Mutations at the interface of a nanobody and a YkgJ family protein

The starting design is a 126-residue nanobody modelled against a largely helical face of a YkgJ family cysteine cluster protein from Myxococcales. All structures and effects on binding are computed predictions, not measurements.

Target: MSEQDKGAARDVRERYRELAAKVDTFFTRVQSRHGSAMQCKAGCTACCHVRLSVTALEASVIREGLAGLPEEERVRLAHRAKQGAPGACPALEADGRCAIYTWRPLVCRSHGVPIRHREPDGETSVSACEKNFEAGAGLPDVSPDCVLDQTTLSTVLGALDAAYADARGARRGERIRLDTLLGDSLL

Starting design: QVQLQESGGGLVQAGGSLRLSCAASGSIEGIFMMGWYRQAPGKEREFVAGIFTGSLTAYADSVKGRFTISRDNAKNTVYLQMNSLKPEDTAVYYCAVLQLGLDGYDPDDPGFSDYWGQGTQVTVSS

Computed backbone of the complex, before any changes:
């Protein structure tokens, strides 16, 4: 990559980190306002039992974070990712914490809050993690500024990821499995 | 609340140019991205171009190299310069703003909000 291309890729990663930080701030707002309706705390793993793929942009941020971990920790993560337990995220530690928490994908930052979805027929609906908001019964009481628009986030992340692909001369829309990403962390 | 005023559409011959503008007003703190989407008859709305905080730009594959997005921060206005127009560019173009809200717990800040203009027709004749 040219120096100009490296600068563009760095700029995109900065915009992604800004977006991720705003999602974290949004989560904090929801927790501050509706914390009694939320079960999200250290050790809760309800959302960690899916196999994830991430954008190339998200993968680049995770790789950068992994490079800063001690080698023994990277070896442990790589071994767990390669063993591939069905239905469990390879980043999930035995104590219930996420090994890549600081660099976790966007979806992992927002899972516990009320999410607005746009249905194919144009209708919108709001949902949340089953453990939160009385399994959905409490959602009508949530203030509108505590409902996160999934379509808006997905659209913005997609635009940033396309810009990241362009800066690298790569194909747009590439998805990377998290277990592959973590399994390759020693390389 | 953010209000959007679009202008600049119209009818143009293939190979021609148009310039769209979109001015944002109201509660404009926390705007993360401004840009355009378009919707052709019988198709879903698609991303065209966007400009982010820090002046990063992004473009759909179909318009890259032909369209240029820019921003006048003093006017909170974004412009889409559309060159080398093709009949396939015919659509209603919608200005869009993503606002990520202000820091902290401001009950008057809607957090993650998207705002849309009323749309402006662009028609490219062959």
């Amino acid at each position: 990559m040219s120096e100009q291309d490296k600068g563009a890729a760095r700029d995109v990663r900065e915009r992604y980190r800004e977006l991720a930080a705003k999602v974290d701030t949004f989560f904090t707002r929801v927790q501050s306002r509706h914390g009694s309706a939320m079960q999200c705390k250290a050790g809760c793993t309800a959302c960690c039992h899916v196999r994830l793929s991430v954008t190339a942009l998200e993968a680049s941020v995770i790789r950068e974070g992994l490079a800063g971990l001690p080698e023994e920790e990277r070896v442990r993560l790589a071994h767990r990712a390669k063993q591939g337990a069905p239905g469990a995220c390879p980043a999930l530690e035995a104590d219930g914490r996420c090994a890549i928490y600081t660099w976790r994908p966007l979806v992992c930052r927002s899972h516990g809050v009320p999410i607005r979805h746009r249905e194919p027929d144009g209708e919108t609906s709001v949902s949340a993690c089953e453990k939160n908001f009385e399994a959905g019964a409490g959602l009508p009481d949530v203030s509108p500024d505590c409902v996160l628009d999934q379509t808006t986030l997905s659209t913005v992340l997609g635009a940033l990821d396309a810009a990241y692909a362009d800066a690298r001369g790569a194909r747009r829309g590439e998805r990377i499995r998290l277990d592959t990403l973590l399994g390759d962390s020693l390389l | 609340q953010v209000q959007l005023q679009e202008s600049g559409g119209g009818l143009v011959q293939a190979g021609g140019s148009l310039r769209l503008s979109c001015a944002a007003s109201g509660s404009i703190e926390g705007i993360f991205m401004m840009g355009w989407y378009r919707q052709a008859p019988g198709k879903e709305r698609e991303f065209v171009a966007g400009i982010f905080t820090g002046s990063l730009t992004a473009y759909a594959d179909s318009v890259k190299g032909r369209f240029t997005i820019s921003r006048d921060n003093a006017k909170n206005t974004v412009y889409l310069q559309m060159n080398s127009l093709k009949p396939e560019d015919t659509a209603v173009y919608y200005c869009a703003v993503l606002q990520l809200g202000l820091d902290g717990y401001d009950p008057d800040d809607p957090g993650f909000s998207d705002y849309w203009g009323q749309g402006t027709q662009v028609t490219v004749s062959s």

Numbering is sequential along each chain and follows no antibody scheme. Binder F32 in CDR1 and F52 in CDR2 cover a patch around target R15, L19, V156 and L160. CDR3 lies across target K22, F26 and L148, while framework residues D61 and K64 form salt bridges with target R172 and D166.

The first variant, F52Y, adds a hydroxyl to the CDR2 ring that rests on target R15 and L160. Should the binder carry it, predicted affinity falls sharply. No reliable pose emerges, possibly because the site cannot accommodate a polar tip.

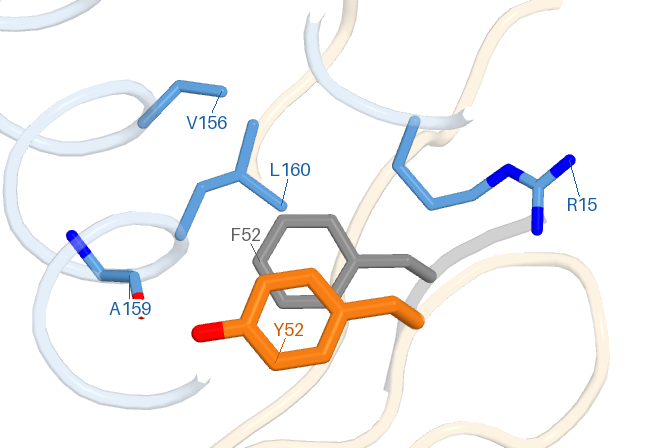
F52Y, with the old side chain gray, the new one orange, and target R15, V156, A159 and L160 blue. These views use one predicted model apiece and draw its polar contacts as dashes; the text counts only contacts that most of the models share.

A58S/D103E changes a CDR2 alanine that grazes target A159 and A163 and a CDR3 aspartate paired with target K22. As a result, computed affinity increases, and this variant becomes the parent, the base for further mutations. S58 sits against target A159 and hydrogen bonds to its backbone, while E103 loses the salt bridge. The new bond may explain the gain, but neither mutation is tested alone.

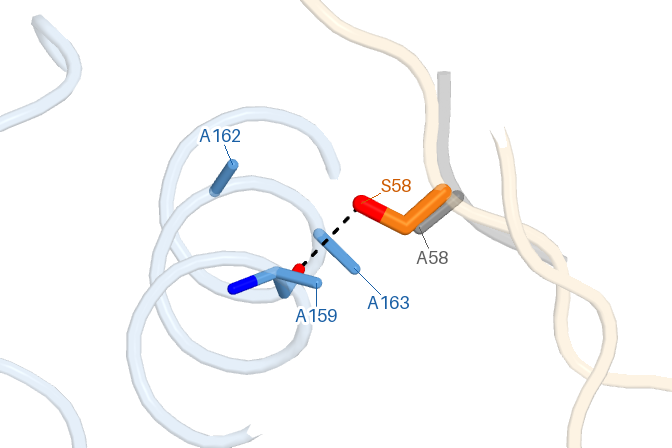
A58S beside target A159, A162 and A163.

L102Y replaces a CDR3 leucine that only brushes target K22. Given this mutation, the model expects diminished binding, and the parent stays. The tyrosine makes the same marginal contact, leaving the loss unexplained.

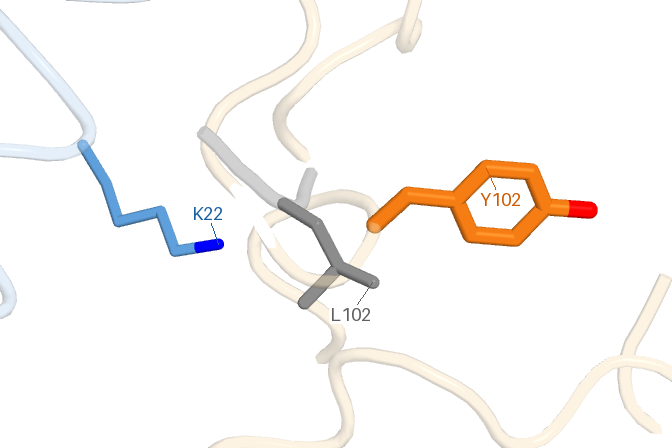
L102Y beside target K22.

G104D puts an acid in place of a CDR3 glycine with no lasting target contact. With it, predicted affinity rises, and the mutation is kept. D104 also lacks a steady partner, so any benefit may be indirect, perhaps through a less flexible loop.

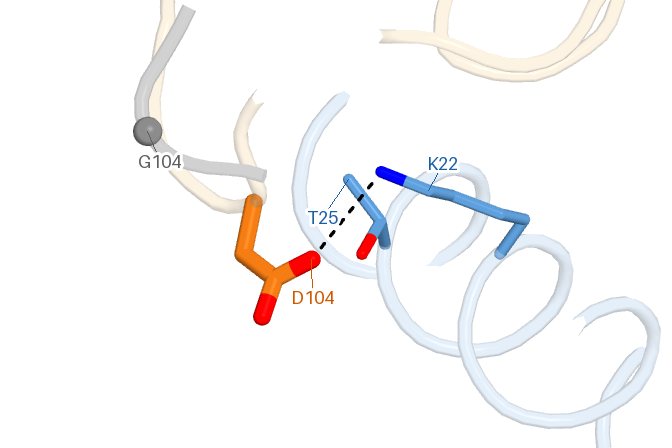
G104D near target K22 and T25, with the old binder overlaid on the new pose.

E29P/T53S alters a CDR1 glutamate without stable contacts and a CDR2 threonine that has a backbone hydrogen bond with target R15. Modelled affinity decreases as a result, and the pair is dropped. S53 hydrogen bonds to target R15 and E18, so the contacts do not explain the decline. Proline may constrain CDR1 unfavorably, though its effect is not isolated.

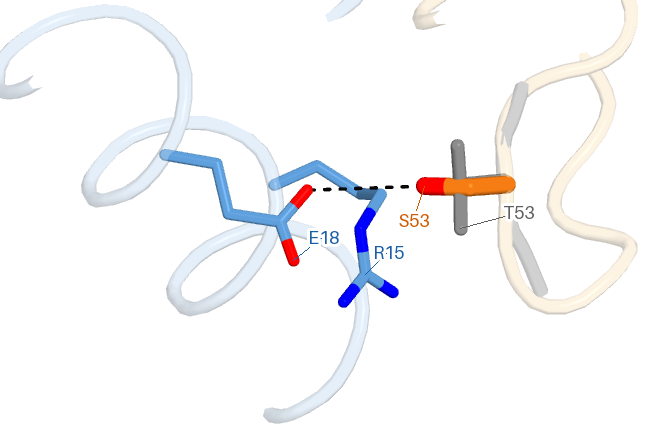
T53S beside target R15 and E18.

T57F/S58Y places two aromatics in CDR2, where T57 skims target A163 and S58 bonds to the backbone of target A159. Given both, the model expects greatly diminished binding. The variant has no dependable pose, which may reflect crowding against the helix or loss of the serine's bond.

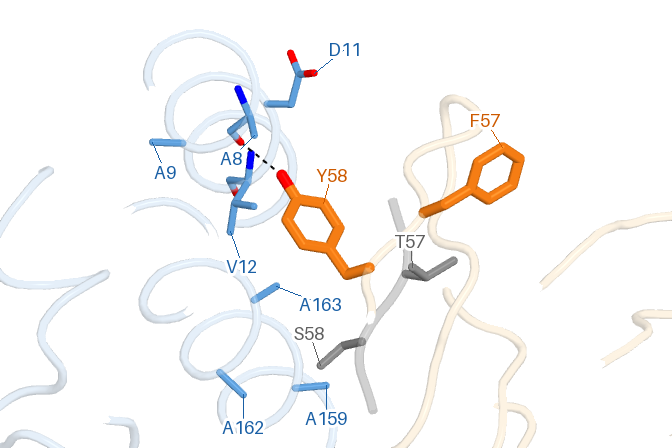
T57F/S58Y among target residues including V12, A159, A162 and A163.

F52I exchanges the CDR2 ring lying on target L160 for a branched aliphatic chain. Should the binder carry it, predicted affinity drops steeply. I52 touches target A159 and L160, but binder F32, M33 and F47 lose contact with target L19, V156 and A159, respectively. Hydrophobicity alone seems insufficient without the ring's shape.

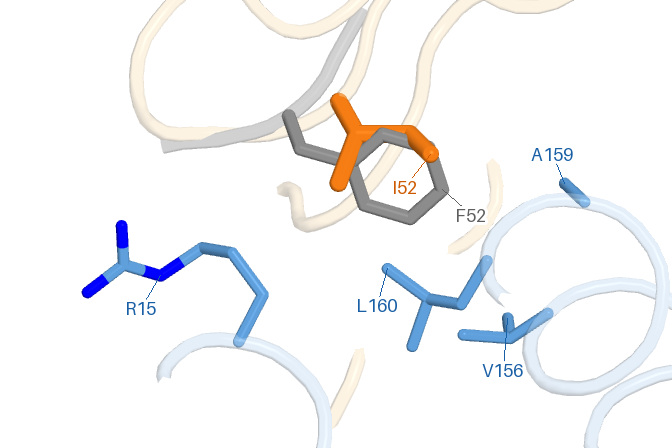
F52I beside target R15, V156, A159 and L160.

T57G/G101K removes the CDR2 side chain at the edge of target A163 and replaces a CDR3 glycine whose backbone bonds to target K22. The result is a large decrease in computed affinity. No pose is trustworthy. The lysine could repel target K22, or the new glycine could loosen CDR2.

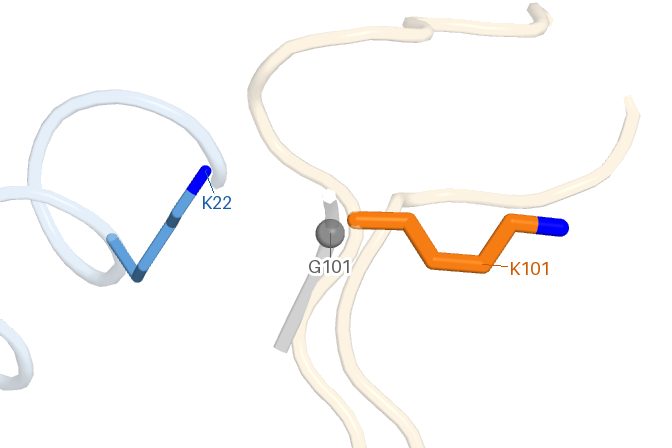
G101K beside target K22, with the variant overlaid on the earlier pose.

G54V enlarges a CDR2 glycine in faint contact with target R15. Given valine here, the model expects much weaker binding. V54 finds no steady partner, and framework Y37 and F47 lose their packing against target T155. The loop may need a backbone shape that glycine adopts more easily.

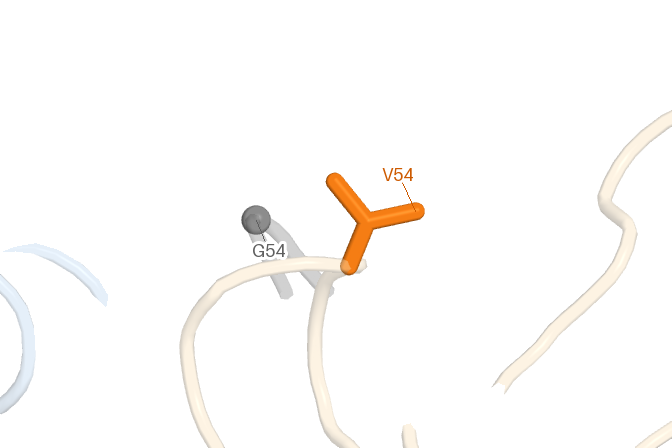
G54V, with the old binder overlaid on the new pose and no target residue close enough to draw.

T53S/F112Y trims the CDR2 threonine bonded to target R15 and adds a hydroxyl to the CDR3 ring seated on target F26, L148 and L153. Should the binder carry both, predicted affinity rises, making this the new parent. The pose shifts: S53 bonds to target R15 through backbone and side chain, Y112 merely grazes target D149, and framework E44 pairs with target R118. Binder L102 now occupies the patch that F112 held. This rearrangement may underlie the gain, which cannot be assigned to either mutation alone.

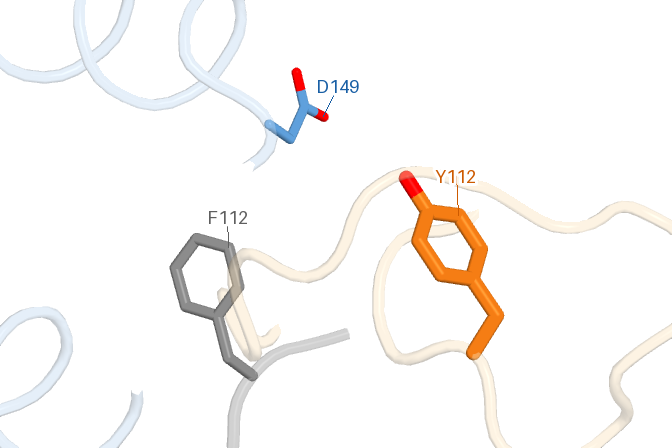
F112Y near target D149, with the old binder overlaid on the new pose.

L102V shortens that CDR3 leucine, which contacts target K22, V23, F26, L148 and L153 and shares a backbone hydrogen bond with target D149. As a result, modelled affinity decreases. Valine touches only target F26 and R29 and is probably too short to fill the patch.

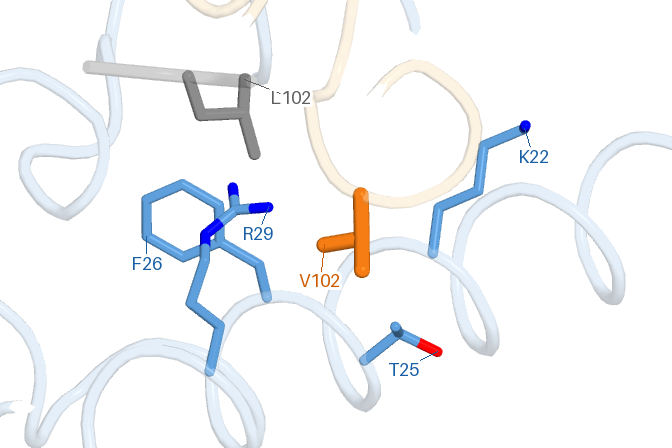
L102V near target K22, T25, F26 and R29, with the old binder overlaid on the new pose.

S53E puts a carboxylate where the CDR2 serine bonds to target R15. Given this change, the model expects diminished binding. The pose moves, the bonds to R15 disappear, and E53 lies near target E18, where like charges probably repel.

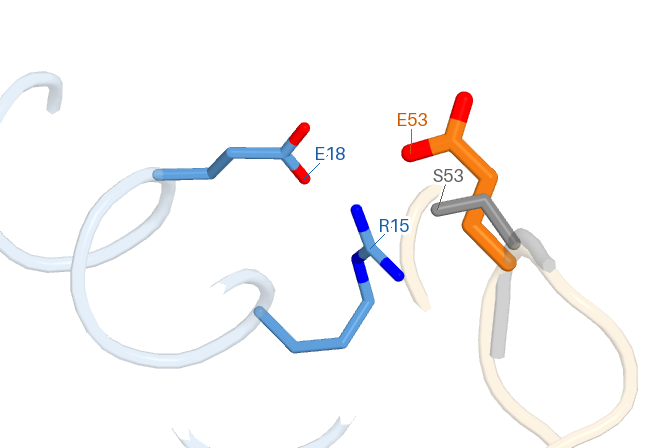
S53E beside target R15 and E18.

F52H/D114N changes the CDR2 ring on target R15 and L160 and neutralizes a CDR3 aspartate near target D149. With both present, predicted affinity falls far below the parent's. No credible pose is found. A cost from histidine would fit the other results at position 52, but the effect of D114N remains unknown.

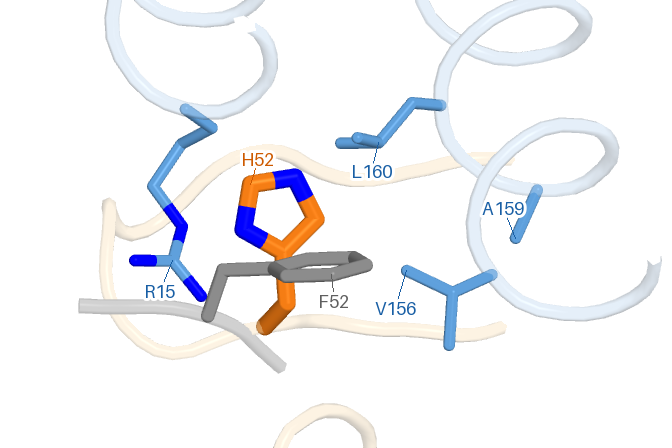
F52H beside target R15, V156, A159 and L160.

F32S removes the CDR1 ring that contacts target R15, E18, L19, K22 and V156. Computed affinity decreases greatly as a result. The model cannot place this binder reliably, plausibly because serine leaves a broad surface uncovered.

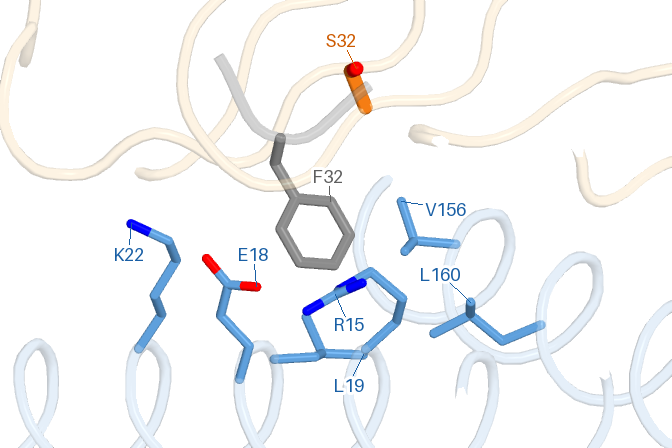
F32S among target R15, E18, L19, K22, V156 and L160.

Y59F/L102Y alters a CDR2 tyrosine whose backbone bonds to target R172 and the CDR3 leucine in the patch around target F26. Given the pair, the model expects weaker binding, and the parent stands. F59 keeps its bond, whereas Y102 retains only target F26 and L148. A poorly fitting ring is a plausible cause, although Y59F may contribute.

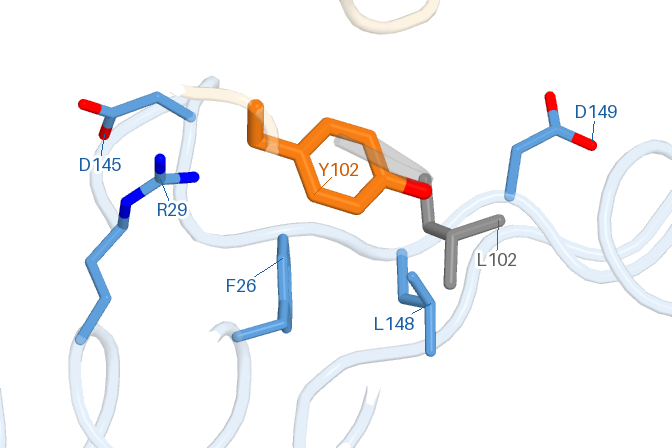
L102Y near target F26, R29, D145, L148 and D149, with the old binder overlaid on the new pose.

The best design carries T53S/A58S/D103E/G104D/F112Y. Its pose is confidently modelled, and its predicted binding is far better than that of the starting design.

Final design: QVQLQESGGGLVQAGGSLRLSCAASGSIEGIFMMGWYRQAPGKEREFVAGIFSGSLTSYADSVKGRFTISRDNAKNTVYLQMNSLKPEDTAVYYCAVLQLGLEDYDPDDPGYSDYWGQGTQVTVSS

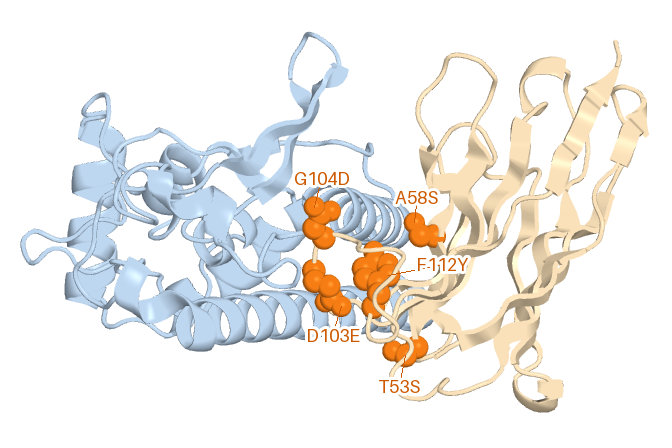
The final complex, with the target pale blue, the binder pale orange and the mutated side chains as orange spheres.

The predictions favor a binder that covers two hydrophobic patches: phenylalanines at 32 and 52 over target L19, V156, L160 and neighboring R15, and, in the final pose, leucine at 102 against target V23, F26, L148 and L153. Small hydrogen-bonding side chains appear to suit 53 and 58, although both serines arrive alongside other mutations. Complementary charges surround the patches, with binder E44, D61, K64, E103 and D104 pairing with target R118, R172, D166, R29 and R116, respectively.

The predictions disfavor replacing either phenylalanine, placing valine or tyrosine at 102, replacing G54 with valine, or setting an acid at 53 near target E18. On the evidence of paired mutations only, aromatics at 57 and 58 and lysine at 101 also appear best avoided.